A loop lysine stands out on the target, an autophagy-related protein from the fabid plants, and the starting antibody Fv meets it with a cluster of acidic side chains. All structures and binding effects described here are computed, not measured.

Target: MPERRQAEAARIREKYPDRIPVIVERAEKTDVPEIDKKKYLVPADLTVGQFVYVVRKRIKLSPEKAIFIFVKNILPPTAAMMSAIYEENKDEDGFLYMTYSGENTFGMMI

Starting Fv: VH: QVQLKESGPGLVQPSQTLSLTCTVSGFSLTDYDVNWVRQATGRGLEWMGGVEFDGDTNYNSALKSRLTITRDTSKSQVFLKMHSLQSEDTATYYCARSDGFGFLIHGGMIAWGQGTTVTVSS VL: DIQMTQSPASLSASLGETVTIECRASEDIIRFLAWYQQKPGKSPQLLIYNSNNLETGVPSRFSGSGSGTQYSLKINSLQSEDVASYFCQHYSDPPSTFGGGTKLELK

Predicted complex (target, then binder):
């Protein structure tokens, strides 16, 4: 499984160097809706803020509700490029994993 | 060389089903989205729907109840089937490739077919 | 669904003039907007994507701008080959929609 995703990500990056393979998952224990599409090929020059908006639209979140998207439990700057986030945070399998939540305190459960 | 070509009947009767084929070359359907867009003579463009690189489909809300888009990735073909044709469905039908991931990624439709004209005669 | 309102519907201008075409979305599309040129009898061609990025091979006299719900296409120093219909399109969320189009003619 990791080898298959690693090969897929390598193929994507070789063939489409301007694309970022991203997997988006919902955080545990959040009140925001589940996303219906988890795998994305994101333009390298898309900002984090633009991608947050894409996820917000995809989950059909009510306008009054907040959403936060984390990389390795850290909230990335909205002005950062997805390519910069990818190079610093990609998984061993070649995908960037992102987690969304209605709370900005990821992983704080007591 | 990236190419898309639409094919299908030029003349269809009202209430019948339209079936169109988009044959692509120069790229894999598992790497790009393909969209269907139509244009009545002298009118604007109407996005009908599309199939994403991973097989997900999206449809224009006004057409959703009678429109189905499918694909055969091994044959490099995308299909459009639309039921219950009426005279206002007379248009040129295009297939077009989006760069990467449809509505969630970069760019508009960079590569277009020549279009195929469909007339719905009463 | 997001509605795209494009204006003007038709436009007459002289060679060398600067023209602007407007496109407004019914909700924020965060620059997920493309502009297309369509010459008579031809398929549409992409001019600009993501609001302000010029597609390869498109003359630099074309430019796009805008954010939120308001977007513009600008043509500097109008040339005769720019006589065409122009369309905006959003792709921020399915379903995508096009603006109604602007027919550009020479005076």
């Amino acid at each position: 499984m990791p080898e298959r995703r690693q090969a897929e990500a390598a193929r994507i990056r070789e063939k489409y160097p301007d694309r970022i393979p991203v997997i988006v998952e919902r955080a545990e224990k959040t009140d925001v809706p589940e996303i219906d599409k988890k795998k994305y090929l994101v333009p390298a020059d898309l900002t984090v803020g633009q991608f947050v908006y894409v996820v917000r639209k995809r989950i059909k979140l009510s306008p009054e509700k907040a959403i936060f998207i984390f990389v390795k439990n850290i909230l990335p700057p909205t002005a950062a490029m997805m390519s910069a986030i990818y190079e610093e945070n990609k998984d061993e399998d070649g995908f960037l994993y992102m987690t969304y939540s209605g709370e900005n305190t990821f992983g704080m459960m007591i | 060389q990236v190419q898309l070509k639409e094919s299908g009947p030029g003349l269809v009767q009202p209430s019948q089903t339209l079936s169109l084929t988009c044959t692509v070359s120069g790229f894999s359907l598992t790497d790009y989205d393909v969209n269907w867009v139509r244009q009545a003579t002298g009118r604007g463009l109407e996005w009908m729907g599309g199939v994403e690189f991973d097989g997900d489909t999206n449809y224009n809300s006004a057409l959703k109840s009678r429109l189905t888009i499918t694909r055969d990735t091994s044959k490099s073909q995308v299909f459009l089937k639309m039921h219950s044709l009426q005279s206002e469905d007379t248009a040129t039908y295009y297939c077009a490739r989006s760069d990467g991931f449809g509505f969630l990624i970069h760019g508009g439709m960079i590569a277009w077919g020549q279009g195929t004209t469909v007339t719905v005669s009463s | 669904d997001i509605q795209m309102t494009q204006s003007p519907a038709s436009l007459s201008a002289s060679l060398g003039e600067t023209v602007t075409i407007e496109c407004r979305a019914s909700e924020d599309i965060i620059r997920f907007l493309a502009w297309y040129q369509q010459k008579p009898g031809k398929s549409p061609q992409l001019l600009i994507y993501n609001s302000n990025n010029l597609e390869t091979g498109v003359p630099s006299r074309f430019s796009g701008s805008g954010s939120g719900t308001q977007y513009s296409l600008k043509i500097n120093s109008l040339q005769s080959e720019d006589v065409a219909s122009y369309f905006c399109q959003h792709y921020s969320d399915p379903p995508s929609t096009f603006g109604g189009g602007t027919k550009l003619e020479l005076k």

Numbering is sequential along each chain. Binder residues are labelled heavy-chain or light-chain; other numbered residues, such as that lysine, Lys37, belong to the target. Each trial alters the template, the best design so far.

The first trial puts threonine in place of both heavy-chain Leu104, which rests against Lys37, Tyr40, Val54 and Arg58, and light-chain Arg31, which has no regular partner. For this variant, binding probably deteriorates. No reliable bound arrangement emerges, so neither substitution can be singled out, and the template stays.

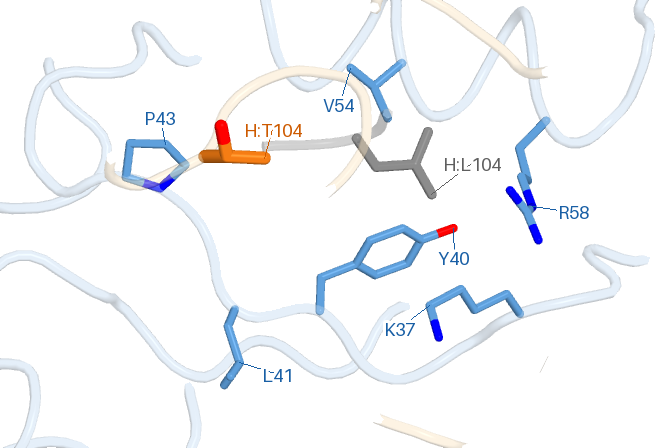
Threonine (orange) in place of heavy-chain Leu104 (gray), overlaid on the template's pose near target Lys37, Tyr40, Val54 and Arg58 (blue). Each close-up shows one of several predicted models, with close polar atoms joined by dashes; only those that persist from model to model count as bonds in the text.

Next come leucine in place of heavy-chain Phe53, which lacks a lasting contact, and glycine in place of light-chain Ile30, which touches Gln50 and Tyr53. The variant is predicted to associate less readily and is dropped. Its placement is uncertain, but glycine may remove useful packing and loosen the loop.

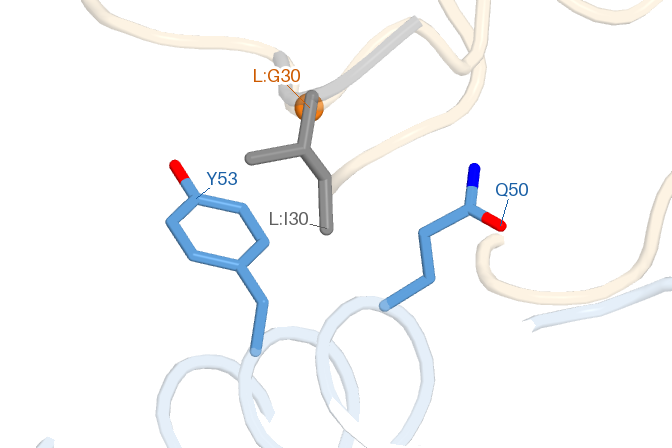
Glycine in place of light-chain Ile30, overlaid on the template's pose beside Gln50 and Tyr53.

Aspartate in place of heavy-chain Glu52, which salt-bridges Lys37, accompanies valine in place of light-chain Phe32, which touches Val54. Following these substitutions, the modelled complex shows roughly unchanged binding, and the template stands. Aspartate keeps the bridge, valine loses contact, and the binder shifts. Heavy-chain Thr30 reaches Arg4 and light-chain Tyr49 reaches Tyr16, perhaps compensating as heavy-chain Asp54 and heavy-chain Asp56 leave Lys37 and heavy-chain Phe101 leaves Leu41.

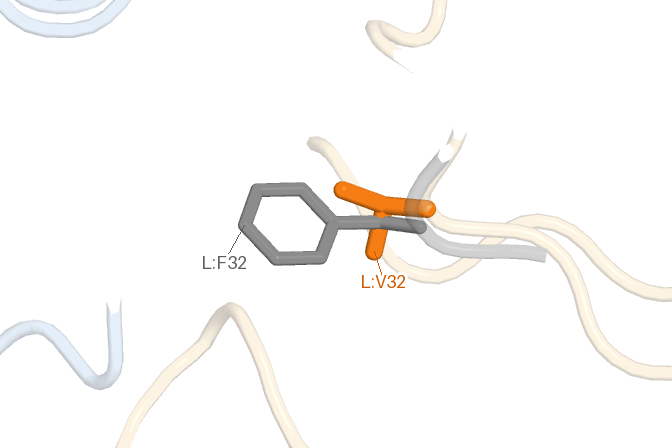
Valine in place of light-chain Phe32 in the new pose, with no target residue near enough to draw.

Judged against the template, alanine in place of light-chain Phe32, the same neighbour of Val54, confers essentially no predicted change and is not kept. The binder shifts again, losing that contact and the bridge from heavy-chain Asp54. New packing of heavy-chain His106 on Tyr16 and light-chain Asn50 on Arg19 may make up the difference.

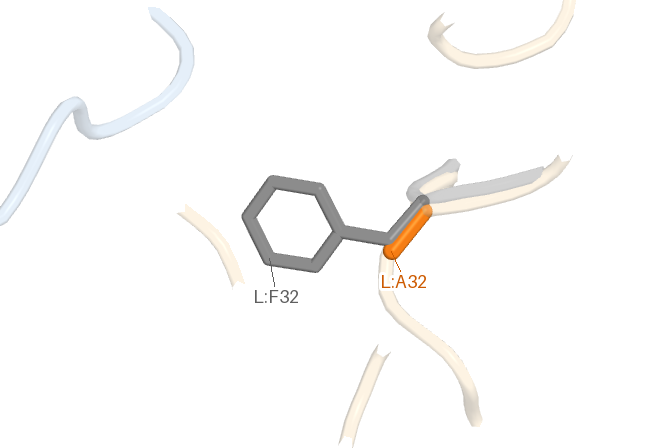
Alanine in place of light-chain Phe32 in the new pose, with no target residue near enough to draw.

The next trial has valine in place of heavy-chain Phe53 and phenylalanine in place of light-chain Ile29, neither a consistent contact. Should both be made, recognition is expected to deteriorate, so the template remains. No dependable pose results, and contacts do not explain the loss.

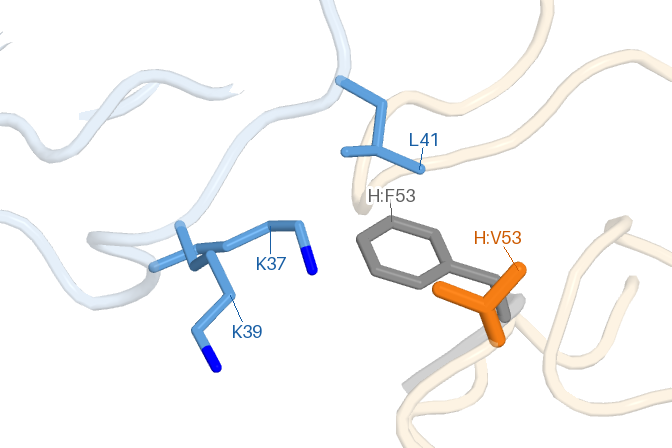
Valine in place of heavy-chain Phe53, overlaid on the template's pose near Lys37, Lys39 and Leu41.

Tryptophan goes in place of light-chain Glu27, which pairs with Lys57. Predicted binding deteriorates, and the substitution is discarded. The pose is unresolved, but a bulky neutral ring cannot form a salt bridge, which plausibly accounts for the cost.

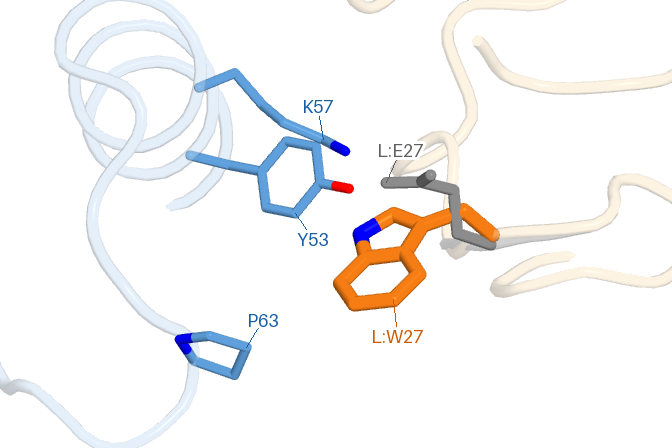
Tryptophan in place of light-chain Glu27, overlaid on the template's pose near Tyr53, Lys57 and Pro63.

A broader trial puts methionine in place of heavy-chain Phe101, which touches Leu41, and glutamate in place of heavy-chain His106, which grazes Arg19. It adds tyrosine in place of light-chain Asp28 and tryptophan in place of light-chain Ile30, both against Tyr53. This variant is computed to associate less readily and is set aside. Without a trustworthy pose, crowding around Tyr53 is only a guess.

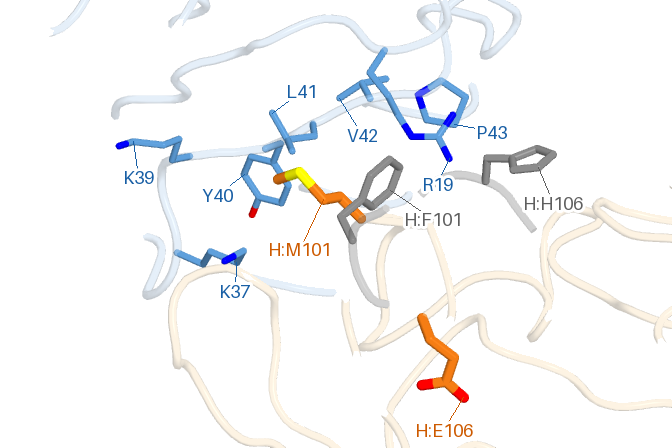
Methionine and glutamate in place of heavy-chain Phe101 and heavy-chain His106, overlaid on the template's pose near Arg19, Tyr40 and Leu41.

Threonine returns in place of heavy-chain Leu104, beside Tyr40 and Val54, now with valine in place of heavy-chain Asp54, a partner of Lys37. Tryptophan in place of heavy-chain Phe53 and serine in place of light-chain Asn53 alter unengaged positions. The modelled complex shows about the same binding, leaving the template in place. Threonine only brushes Arg58, while valine and serine hold no contact. Tryptophan meets Glu8, possibly offsetting the losses.

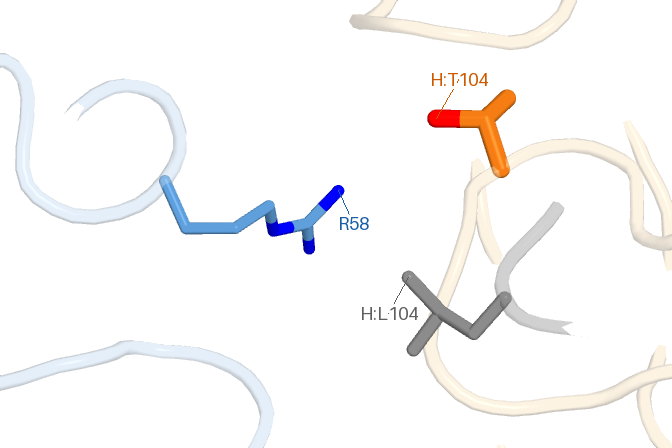
Threonine in place of heavy-chain Leu104 near Arg58, with the template overlaid on the new pose.

Phenylalanine goes in place of light-chain Ser92, which has no stable contact. Judged against the template, it confers improved predicted binding and is carried forward. The ring lies against Tyr53, Val54 and Lys57, probably burying nonpolar surface on this helix that the small, polar serine leaves exposed.

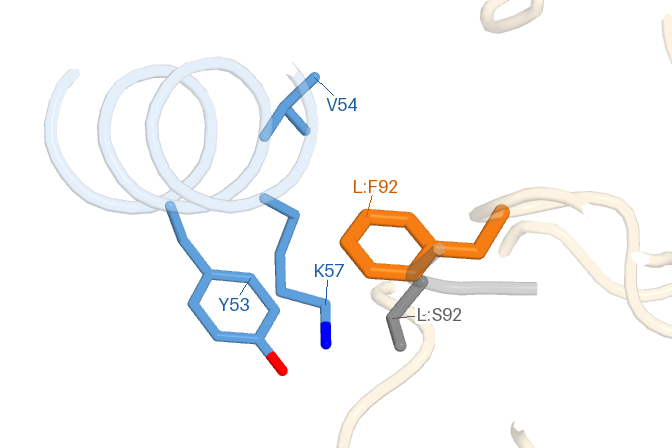
Phenylalanine in place of light-chain Ser92, with Tyr53, Val54 and Lys57.

On this template, tyrosine goes in place of heavy-chain Phe103, which touches Tyr40, and glutamine in place of heavy-chain Leu104, which touches Tyr40 and Val54. Valine goes in place of light-chain Ile30, against Gln50 and Tyr53, and isoleucine in place of light-chain Arg31, now bridged to Asp45. With these made, recognition is expected to improve greatly, and all enter the template.

The tyrosine hydrogen-bonds to Glu8 and nestles among Ile12, Lys39, Tyr40, Leu41 and Phe95. Glutamine hydrogen-bonds to Arg58 and pairs its backbone with those of Lys39 and Leu41, much as adjacent strands do. Valine keeps the earlier contacts, and isoleucine covers the nonpolar Pro43 and Leu46. Broader packing anchored by hydrogen bonds likely explains the gain, though no substitution can claim it alone.

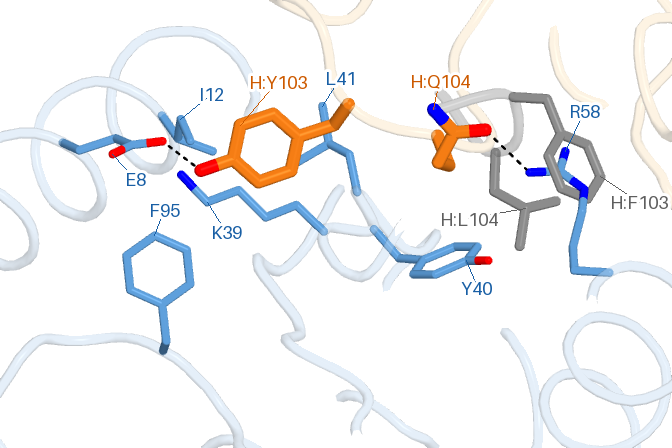
Tyrosine and glutamine in place of heavy-chain Phe103 and heavy-chain Leu104 in the new pose, with Glu8, Lys39, Tyr40, Leu41 and Arg58.

Valine in place of that enclosed heavy-chain Tyr103 comes with tyrosine in place of heavy-chain Ile105, which touches Tyr40, Val54 and Arg58. Methionine also goes in place of light-chain Asp28, against Tyr53, and aspartate in place of light-chain Phe32, now against Pro43, Leu46 and Val54. Predicted binding deteriorates sharply, and the template stays. No credible pose is found; losing aromatic packing and bringing charge to a nonpolar patch could both contribute.

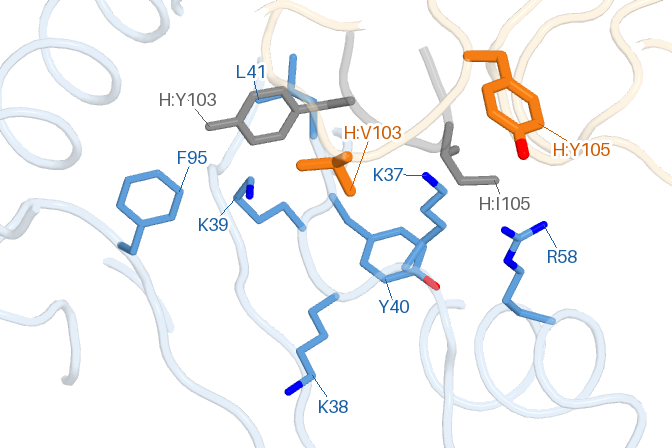
Valine and tyrosine in place of heavy-chain Tyr103 and heavy-chain Ile105, with Lys39, Tyr40, Arg58 and Phe95.

Lysine goes in place of light-chain Asn53, which skims Asp18. The variant is predicted to associate about as readily as the template and is not adopted. A salt bridge to Asp45 forms, but the cost of drawing both charges away from water may cancel its benefit.

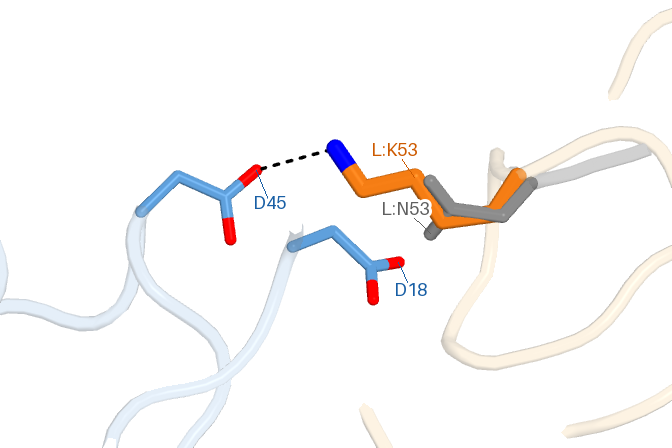
Lysine in place of light-chain Asn53, with Asp18 and Asp45.

Aspartate in place of heavy-chain Glu52 and proline in place of heavy-chain Asp56 alter partners of Lys37. With them come isoleucine in place of heavy-chain Phe101, now against Arg11, Ile12 and Tyr16, and arginine in place of heavy-chain Tyr103, the partner of Glu8. The modelled complex shows severely impaired binding, and nothing is kept. Aspartate still bridges Lys37, but proline cannot, and heavy-chain Asp54 lets go. Isoleucine loses Arg11, and arginine reaches only Lys39 and Tyr40, suggesting that it fills the tyrosine's pocket poorly.

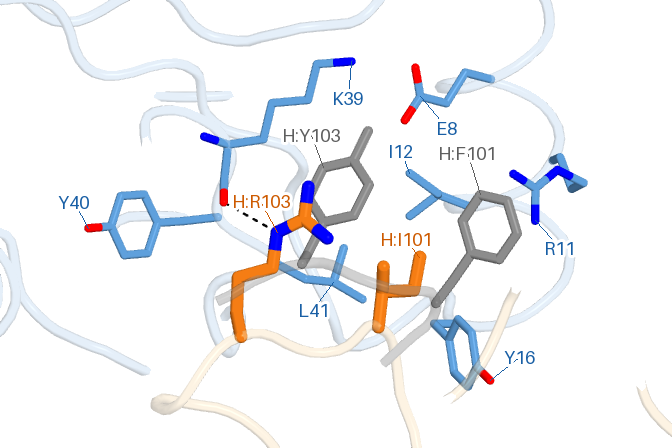
Isoleucine and arginine in place of heavy-chain Phe101 and heavy-chain Tyr103, with Glu8, Ile12, Tyr16, Lys39 and Tyr40.

Arginine in place of heavy-chain Tyr103 recurs with tyrosine in place of heavy-chain Phe101, both positions touching Ile12. Asparagine goes in place of heavy-chain Tyr32, hydrogen-bonded to Lys15, and threonine in place of light-chain Asp93, bridged to Arg58. Recognition is expected to deteriorate, so the template holds. Those polar links disappear, and arginine pairs with Asp36 but sits near the positive Lys37 and Arg58. The new tyrosine takes over Glu8, Ile12 and Leu41, perhaps softening the loss.

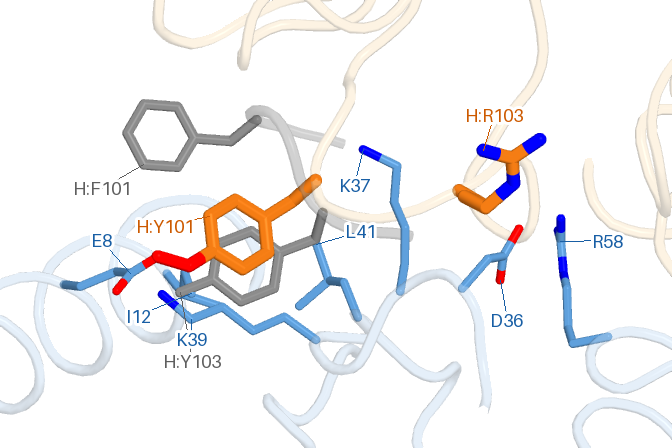
Tyrosine and arginine in place of heavy-chain Phe101 and heavy-chain Tyr103 in the new pose, with Glu8, Asp36, Lys37 and Arg58.

Aspartate goes in place of heavy-chain Tyr32 and glutamate in place of heavy-chain Tyr103, the partners of Lys15 and Glu8 respectively. Predicted binding falls steeply, and the variant is dropped. Aspartate finds no lasting contact, and glutamate touches only Lys39. A carboxylate probably suits neither the pocket's nonpolar walls nor the acidic Glu8.

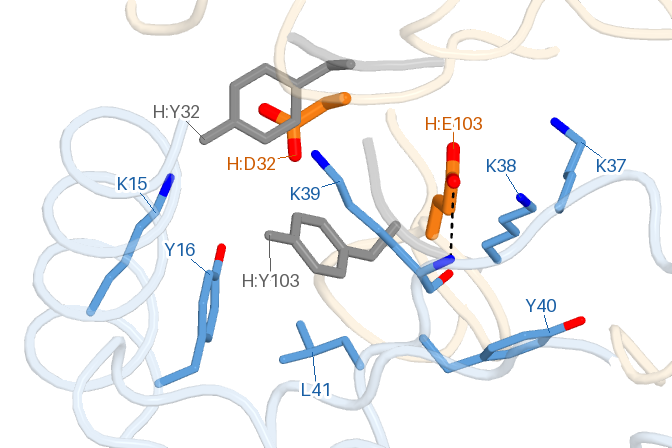
Aspartate and glutamate in place of heavy-chain Tyr32 and heavy-chain Tyr103, with Lys15, Tyr16, Lys39 and Tyr40.

Leucine in place of heavy-chain Ile105, against Tyr40, Val54 and Arg58, is paired with glutamate in place of light-chain Asp93, bridged to Arg58. The variant is predicted to associate more readily and becomes the template. Leucine retains Tyr40 and Val54, while glutamate only grazes Lys57 and Arg58. Heavy-chain Asp56 no longer lies near Asp36, which may ease repulsion, but the substituted residues' own contacts do not explain the gain.

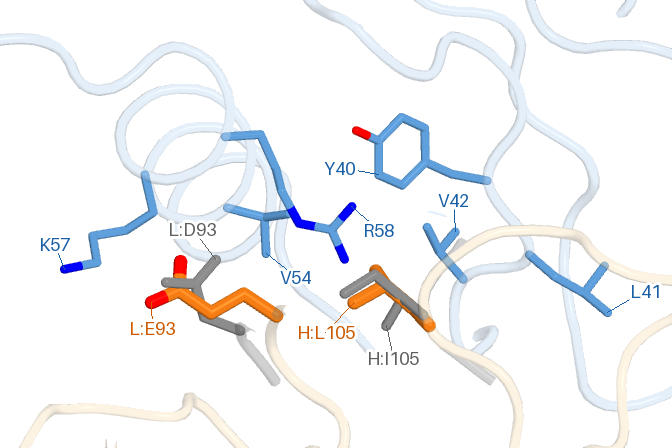
Leucine and glutamate in place of heavy-chain Ile105 and light-chain Asp93, with Tyr40, Val54, Lys57 and Arg58.

This design is the best overall, predicted to bind far better than the start, with a confidently modelled interface. It carries heavy-chain Tyr103, Gln104 and Leu105, and light-chain Val30, Ile31, Phe92 and Glu93.

Final Fv: VH: QVQLKESGPGLVQPSQTLSLTCTVSGFSLTDYDVNWVRQATGRGLEWMGGVEFDGDTNYNSALKSRLTITRDTSKSQVFLKMHSLQSEDTATYYCARSDGFGYQLHGGMIAWGQGTTVTVSS VL: DIQMTQSPASLSASLGETVTIECRASEDIVIFLAWYQQKPGKSPQLLIYNSNNLETGVPSRFSGSGSGTQYSLKINSLQSEDVASYFCQHYFEPPSTFGGGTKLELK

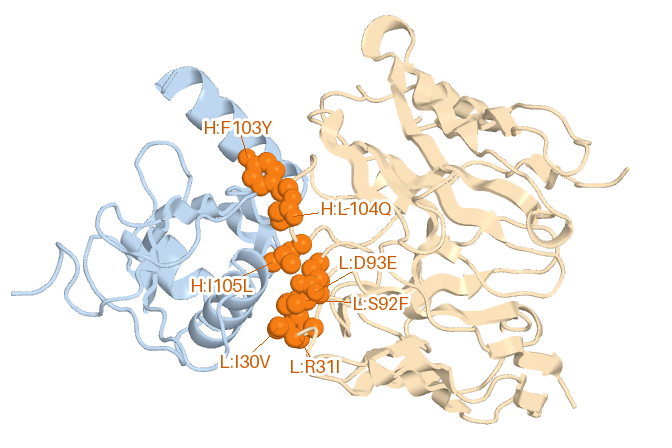
The final complex, with the target pale blue, the binder pale orange and the substituted side chains as orange spheres.

The predictions favor a heavy-chain loop laid along the target's strand from Lys39 to Leu41. In that loop they favor phenylalanine at 101 against Ile12 and Tyr16, tyrosine at 103 reaching Glu8, glutamine at 104 reaching Arg58, and an aliphatic residue at 105 over Tyr40 and Val54. Acidic side chains at heavy-chain 52, 54 and 56 complement Lys37.

On the light chain they favor an acid at 27 for Lys57, aliphatic residues at 30 and 31 for Tyr53, Pro43 and Leu46, and phenylalanine at 92 against the helix, the only gain traced to a single substitution. They argue against tryptophan at light-chain 27 and, from combined substitutions only, against glycine or tryptophan at light-chain 30 and small or charged residues at heavy-chain 103.